A binder for this site has to meet several kinds of chemistry on one small surface. The target, a hypervirulence associated protein TUDOR domain-containing protein from leotiomyceta, presents strands and loops in which sulfur-containing and aliphatic side chains lie among amides and acids. Covering the nonpolar groups risks taking water away from their polar neighbours, which then need other hydrogen-bonding partners.

The target sequence is: MPQYKEGQNVRYKPVGGPDSNTPESTGCIMSVLTEPGTQAGRNVDASESRPRYEIENQNTGKTTTIYEENILGTV

The starting binder, a nanobody of 118 residues, is: QVQLVESGGGLVQAGGSLRLSCAASGSTSSIFMNGWYRQAPGKERELVAAIIVGSGRTYYADSVKGRFTISRDNAKNTVYLQMNSLKPEDTAVYYCAAFDASSLEYYWGQGTQVTVSS

Folding the sequences together gives this model.
Amino acid sequence: MPQYKEGQNVRYKPVGGPDSNTPESTGCIMSVLTEPGTQAGRNVDASESRPRYEIENQNTGKTTTIYEENILGTV
Amino acid sequence: QVQLVESGGGLVQAGGSLRLSCAASGSTSSIFMNGWYRQAPGKERELVAAIIVGSGRTYYADSVKGRFTISRDNAKNTVYLQMNSLKPEDTAVYYCAAFDASSLEYYWGQGTQVTVSS
Repeated sequence: MPQYKEGQNVRYKPVGGPDSNTPESTGCIMSVLTEPGTQAGRNVDASESRPRYEIENQNTGKTTTIYEENILGTV
Repeated sequence: QVQLVESGGGLVQAGGSLRLSCAASGSTSSIFMNGWYRQAPGKERELVAAIIVGSGRTYYADSVKGRFTISRDNAKNTVYLQMNSLKPEDTAVYYCAAFDASSLEYYWGQGTQVTVSS
């Protein structure tokens, strides 16, 4: 089950694992997938147990897609 | 600091329309997102619609898709919620919110009552 919803502002790591040295980013969840689909112009895999999130970065305006483990929490 | 003032609420019959406005003042240059939330008696506050200031991308809760439209006038720092085809279940206090990217804080208006009678 997804832990986060569309419209929530979250802290996240856009690349690398949650424990990587990648700096935190902040952005807004624009869509949530619980089955395979399209996010950020890519075909991505997703399931109820591993939901995937499309996030627009608050500073750059760029959109990315990540699994829930890369979301560090709500703002 | 950001100050938000809502207007446009009231009593309307089912099937009717209302337009909510939210004027922002103060230090508004780093607002990333505007949102409309609502809270009905005995329920938690829920996000109804949001708009990203820069990109103009919007989000709507499933319960309002096709009926509500969020928009923003950047020159006036004002966000709107056009509510059409209103239902009794839309009855709630509606709150305007702004998320500021530099402070990472939400700012809230005082709320405006919307009552939809059957």

Residues are numbered sequentially along each chain, not by an antibody convention. All structures and effects on binding described here come from computation, not experiment. Each variant is compared with the parent sequence, the best design up to that point, and every replacement is in the binder.

With I52N and F99L in place, the binder is predicted to underperform the parent sequence. In the parent, I52 of CDR2 rests against the target's C28, M30 and E56, while F99 of CDR3 covers the target's N9 and V75. The variant has no reliable modelled binding position, so its contacts are unknown. A polar amide beside cysteine and methionine, or the loss of a broad aromatic face, could each be responsible.

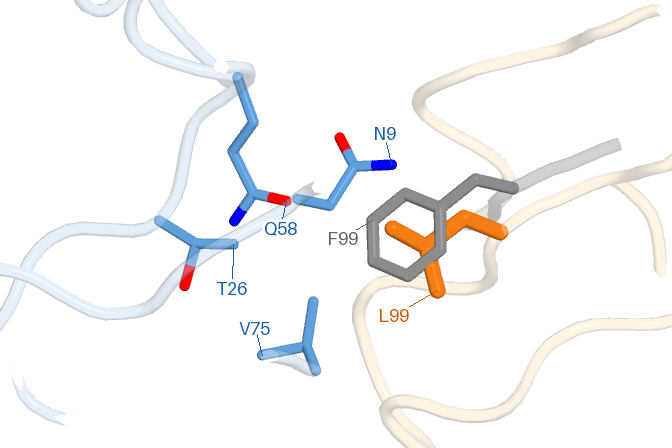
F99L beside the target's N9, T26, Q58 and V75, with the old side chain in gray, the new one in orange and target residues in blue. Each close-up shows one of several predicted models, with close polar atoms joined by dashes; the text counts only contacts that most of the models share.

Together, F32R, G54F and A101S likely make a looser binder in the predictions. The parent's F32, in CDR1, lies across the target's G27, C28, N57 and Q58. Its A101, in CDR3, touches the target's Q58 and hydrogen-bonds to it through the backbone, whereas G54, in CDR2, has no lasting contact. The variant's placement is uncertain, and the three effects cannot be separated.

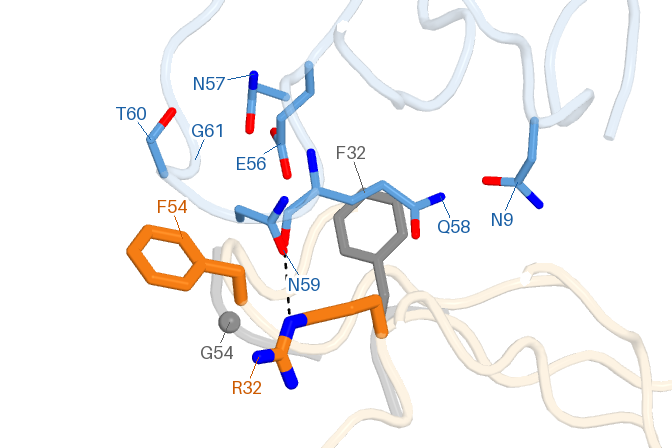
F32R and G54F near the target's N9 and its E56 to G61 stretch.

The R57H and L104F changes seem to hurt predicted binding. The parent's R57, in CDR2, lies along the target's M30 and forms a salt bridge with its E54, while L104, in CDR3, only grazes the target's T26, Q58 and V75. No dependable complex emerges. Histidine is shorter than arginine and mostly uncharged at neutral pH, so a lost salt bridge is plausible, although the added ring at 104 may also matter.

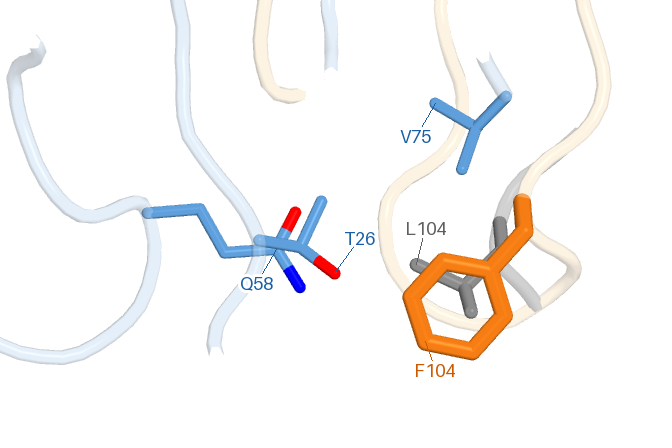
L104F with the target's T26, Q58 and V75.

With S55G, A101I and L104Q, the modelled binder appears to roughly match the parent sequence. Glycine at CDR2 position 55 gives up serine's hydrogen bond to the target's E56. I101 still touches the target's Q58 but loses the backbone hydrogen bond, and the binder's F32 loses contact with G27. In exchange, Q104 hydrogen-bonds to Q58 and leans on V75. Gains may offset losses, or all may be minor. The parent stays.

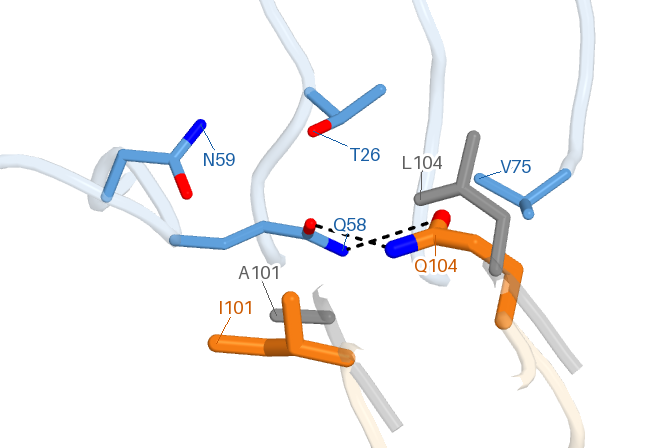
L104Q and A101I among the target's T26, Q58, N59 and V75.

Combining M33Q, R57S and Y106F likely loosens the computed complex, leaving its arrangement unresolved. The parent's M33, in CDR1, merely brushes the target's G7, N9 and C28. The other replacements remove definite interactions: serine cannot reproduce arginine's salt bridge to the target's E54, and phenylalanine lacks the hydroxyl with which Y106, in CDR3, can hydrogen-bond to the target's N9. Either loss could explain the result, so little is learned about Q33.

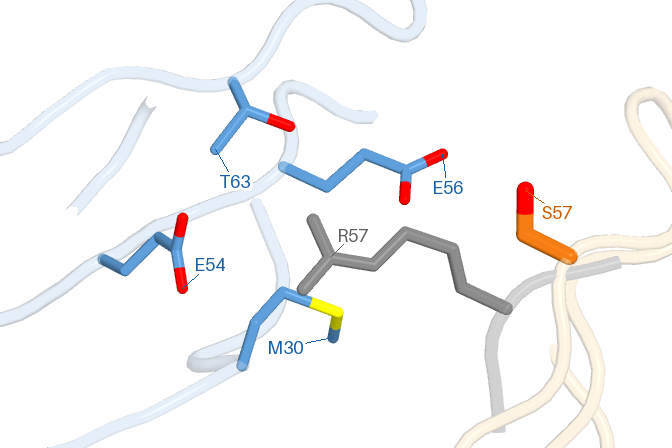
R57S near the target's M30, E54, E56 and T63.

The I52N, F99L and A101G changes seem to hurt, by the same computed comparison. Again the binder finds no trustworthy position. Trimming the methyl group beside the target's Q58 does not make up for replacing the isoleucine over C28 and M30 and the ring over N9 and V75.

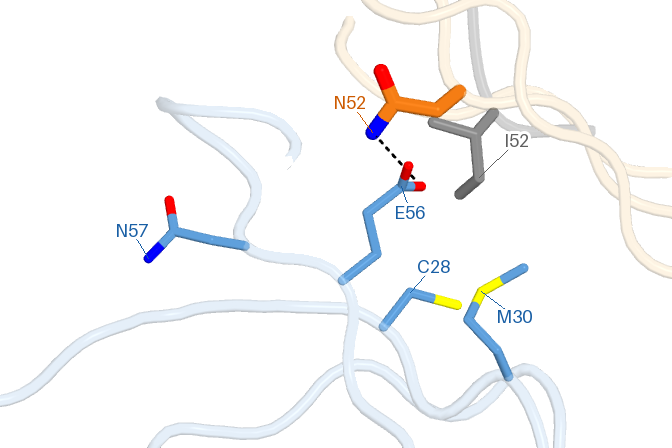
I52N facing the target's C28, M30, E56 and N57.

With L104T alone, the binder is expected to perform about as well as the parent sequence, which is retained. Leucine only skims the target's T26, Q58 and V75, and threonine skims the latter two. A side chain that buries so little probably has little to lose by becoming smaller and more polar.

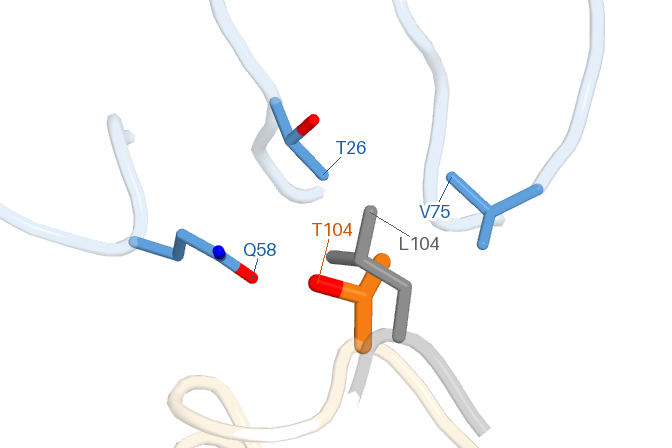
L104T next to the target's T26, Q58 and V75.

A101G with L104I likely leaves the modelled binder neither tighter nor looser, and neither replacement is kept. G101 loses alanine's nonpolar contact with the target's Q58 but preserves the backbone hydrogen bond, which needs no side chain. I104 settles more closely against the target's T26 and V75 without evident net benefit.

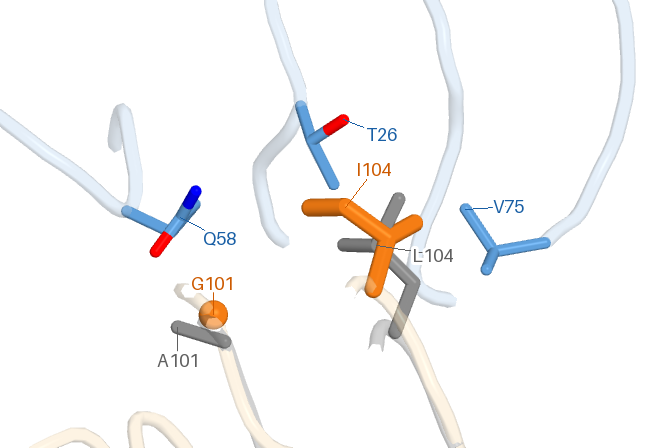
L104I and A101G with the target's T26, Q58 and V75.

The F32R change, made alone, seems to hurt predicted affinity. A flat ring spanning the target's G27, C28, N57 and Q58 becomes a flexible, charged chain, and the binder can no longer be placed with assurance. In this parent, arginine apparently cannot make up for the surface that the ring covers.

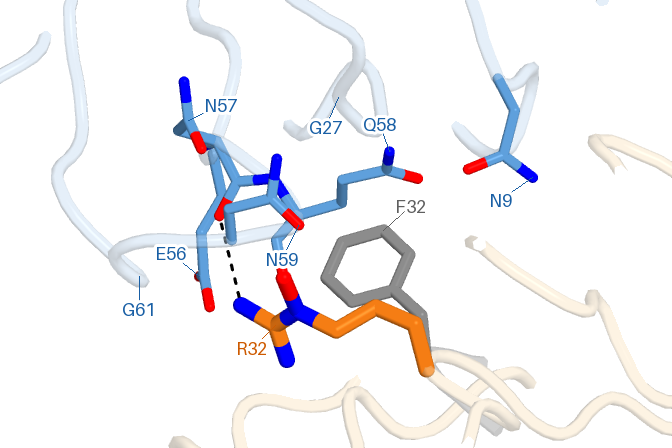
F32R near the target's N9, G27, N57 and Q58.

With I52Q and L104H, the binder appears in the model to fall short of the parent sequence, with no well-defined complex. Like asparagine, glutamine brings an amide to the position facing the target's C28 and M30. Since the lightly engaged position 104 has tolerated several side chains, position 52 is the likelier cause, though histidine is untested alone.

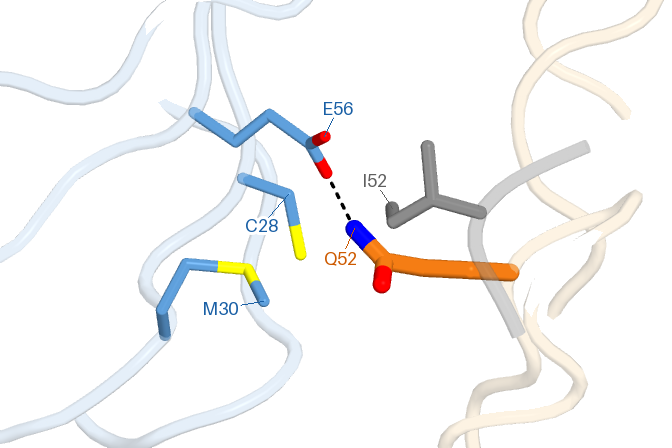
I52Q facing the target's C28, M30 and E56.

Y59T, F99N and L104I likely yield a looser binder, according to the prediction. The parent's Y59, in CDR2, rests on the target's E6, and F99 on its N9 and V75. Both rings give way to small polar groups, and the binding position becomes doubtful. I104 was tolerated earlier, which points toward one or both lost rings.

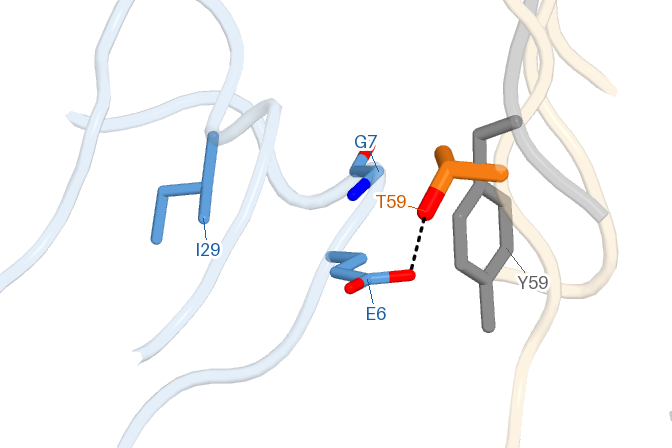
Y59T near the target's E6, G7 and I29.

The F32R, G54F and Y59I changes seem to help greatly in the predictions, and this variant becomes the parent sequence. Where glycine made no steady contact, F54 lies along the target's Q58, N59, T60 and G61 turn. I59 keeps tyrosine's contact with E6 and adds M30, a natural partner for an aliphatic group. R32 retains only Q58 of the old ring's contacts. Elsewhere, the binder's M33 closes on the target's G7, F99 on Q58 and L104 on T26, while A101 loses its backbone hydrogen bond.

Context matters here. F32R was unfavorable alone, and also alongside G54F and A101S. The new ring may compensate for the old one only when I59 is present or A101 is left intact, but no single replacement can take the credit.

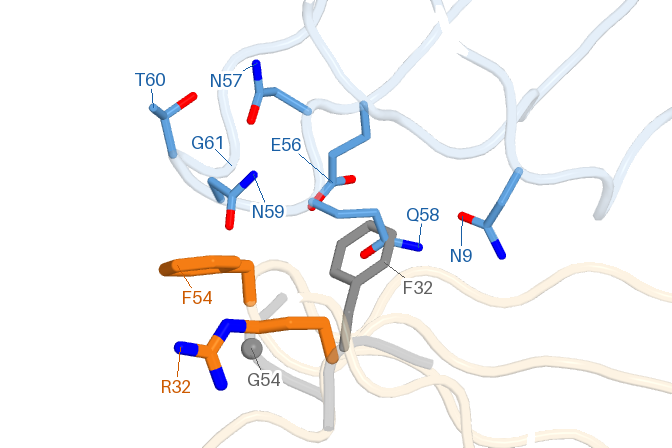
F32R and G54F with the target's N9 and the segment from E56 to G61.

With F99Y and Y106I, the binder is predicted to underperform the new parent sequence by a wide margin. The parent's F99 now contacts the target's N9, T26, Q58 and V75, where an added hydroxyl may not fit, and isoleucine cannot supply Y106's hydrogen bond to N9. Without a credible structure for the variant, both explanations stay open.

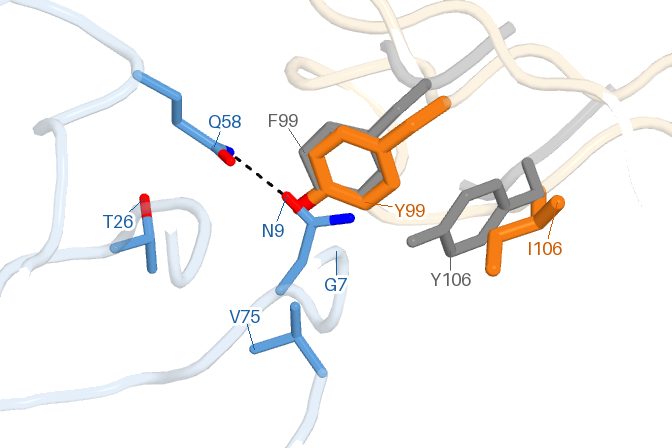
F99Y and Y106I near the target's G7, N9, T26, Q58 and V75.

M33Q with L104T likely makes a tighter binder in the model, and both are carried forward. Methionine simply rests against the target's G7 and C28. Glutamine, of similar length, keeps the C28 contact and hydrogen-bonds to the backbone of G7 and to N9 and Q58. T104 exchanges leucine's contact with T26 for a light touch on T26 and V75. The new hydrogen bonds probably explain the gain, since L104T was neutral in the earlier parent, but Q33 is not tested alone. Its previous, unfavorable appearance came with R57 and Y106 also replaced.

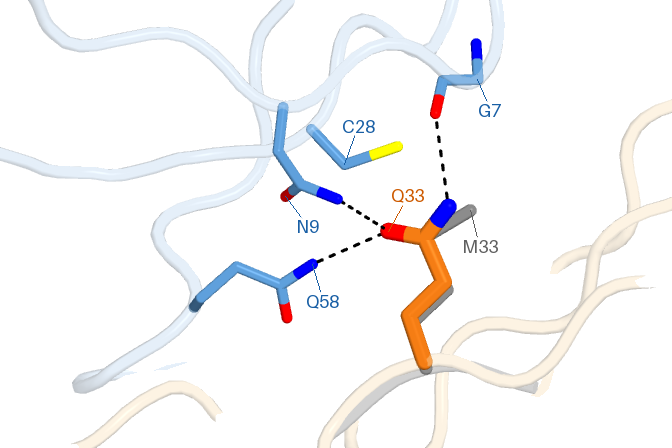
M33Q among the target's G7, N9, C28 and Q58.

The I52V change seems to help computed binding, and it enters the parent sequence. In the preceding parent, isoleucine contacts the target's C28 and M30; valine keeps both and also meets E56. Unlike the amides tried here, it stays nonpolar and branched, and having one carbon fewer may let CDR2 sit closer. As the only replacement, it accounts for the gain.

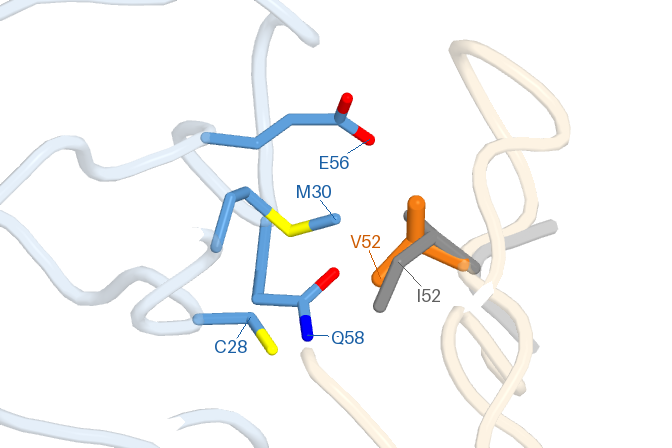
I52V with the target's C28, M30, E56 and Q58.

With R57H and F99L, the modelled binder appears to fall far behind the parent sequence, and its position on the target is no longer clear. It gives up both the arginine that pairs with the target's E54 and the ring that covers N9, T26, Q58 and V75. Each replacement has appeared in other unfavorable variants, but never alone.

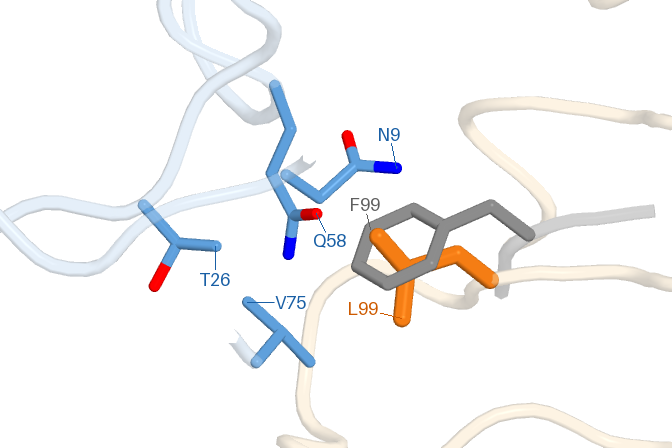
F99L beside the target's N9, T26, Q58 and V75.

The best design overall carries F32R, M33Q, I52V, G54F, Y59I and L104T. It is predicted to bind far better than the starting nanobody, with a confidently modelled interface.

Its sequence is: QVQLVESGGGLVQAGGSLRLSCAASGSTSSIRQNGWYRQAPGKERELVAAIVVFSGRTIYADSVKGRFTISRDNAKNTVYLQMNSLKPEDTAVYYCAAFDASSTEYYWGQGTQVTVSS

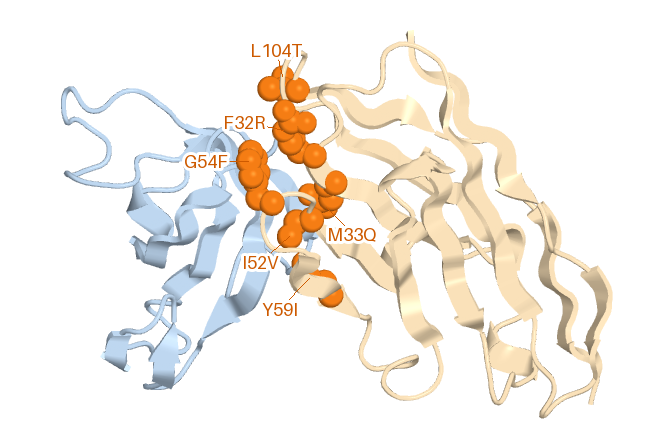
The whole final complex, with the target in pale blue, the binder in pale orange and side chains that differ from the start as orange spheres.

For this target, the predictions favor nonpolar contact over C28 and M30, supplied by a compact valine at binder position 52 and an isoleucine at 59. They favor phenylalanine at 54 along the target's Q58 to G61 turn, as part of the combination with R32 and I59, and phenylalanine at 99 over N9, T26, Q58 and V75. The polar groups are best met with matching partners: the binder's Q33 for the target's G7 backbone, N9 and Q58, its Y106 for N9, and its R57 for E54. The binder's S55 also hydrogen-bonds to the target's E56, although it appears less critical, and positions 101 and 104 accept several side chains.

The predictions disfavor arginine at 32 on its own, and every variant that puts an amide at 52 or replaces R57, F99 or Y106. Those latter warnings all come from combined replacements, so they mark features worth preserving without establishing the cost of each.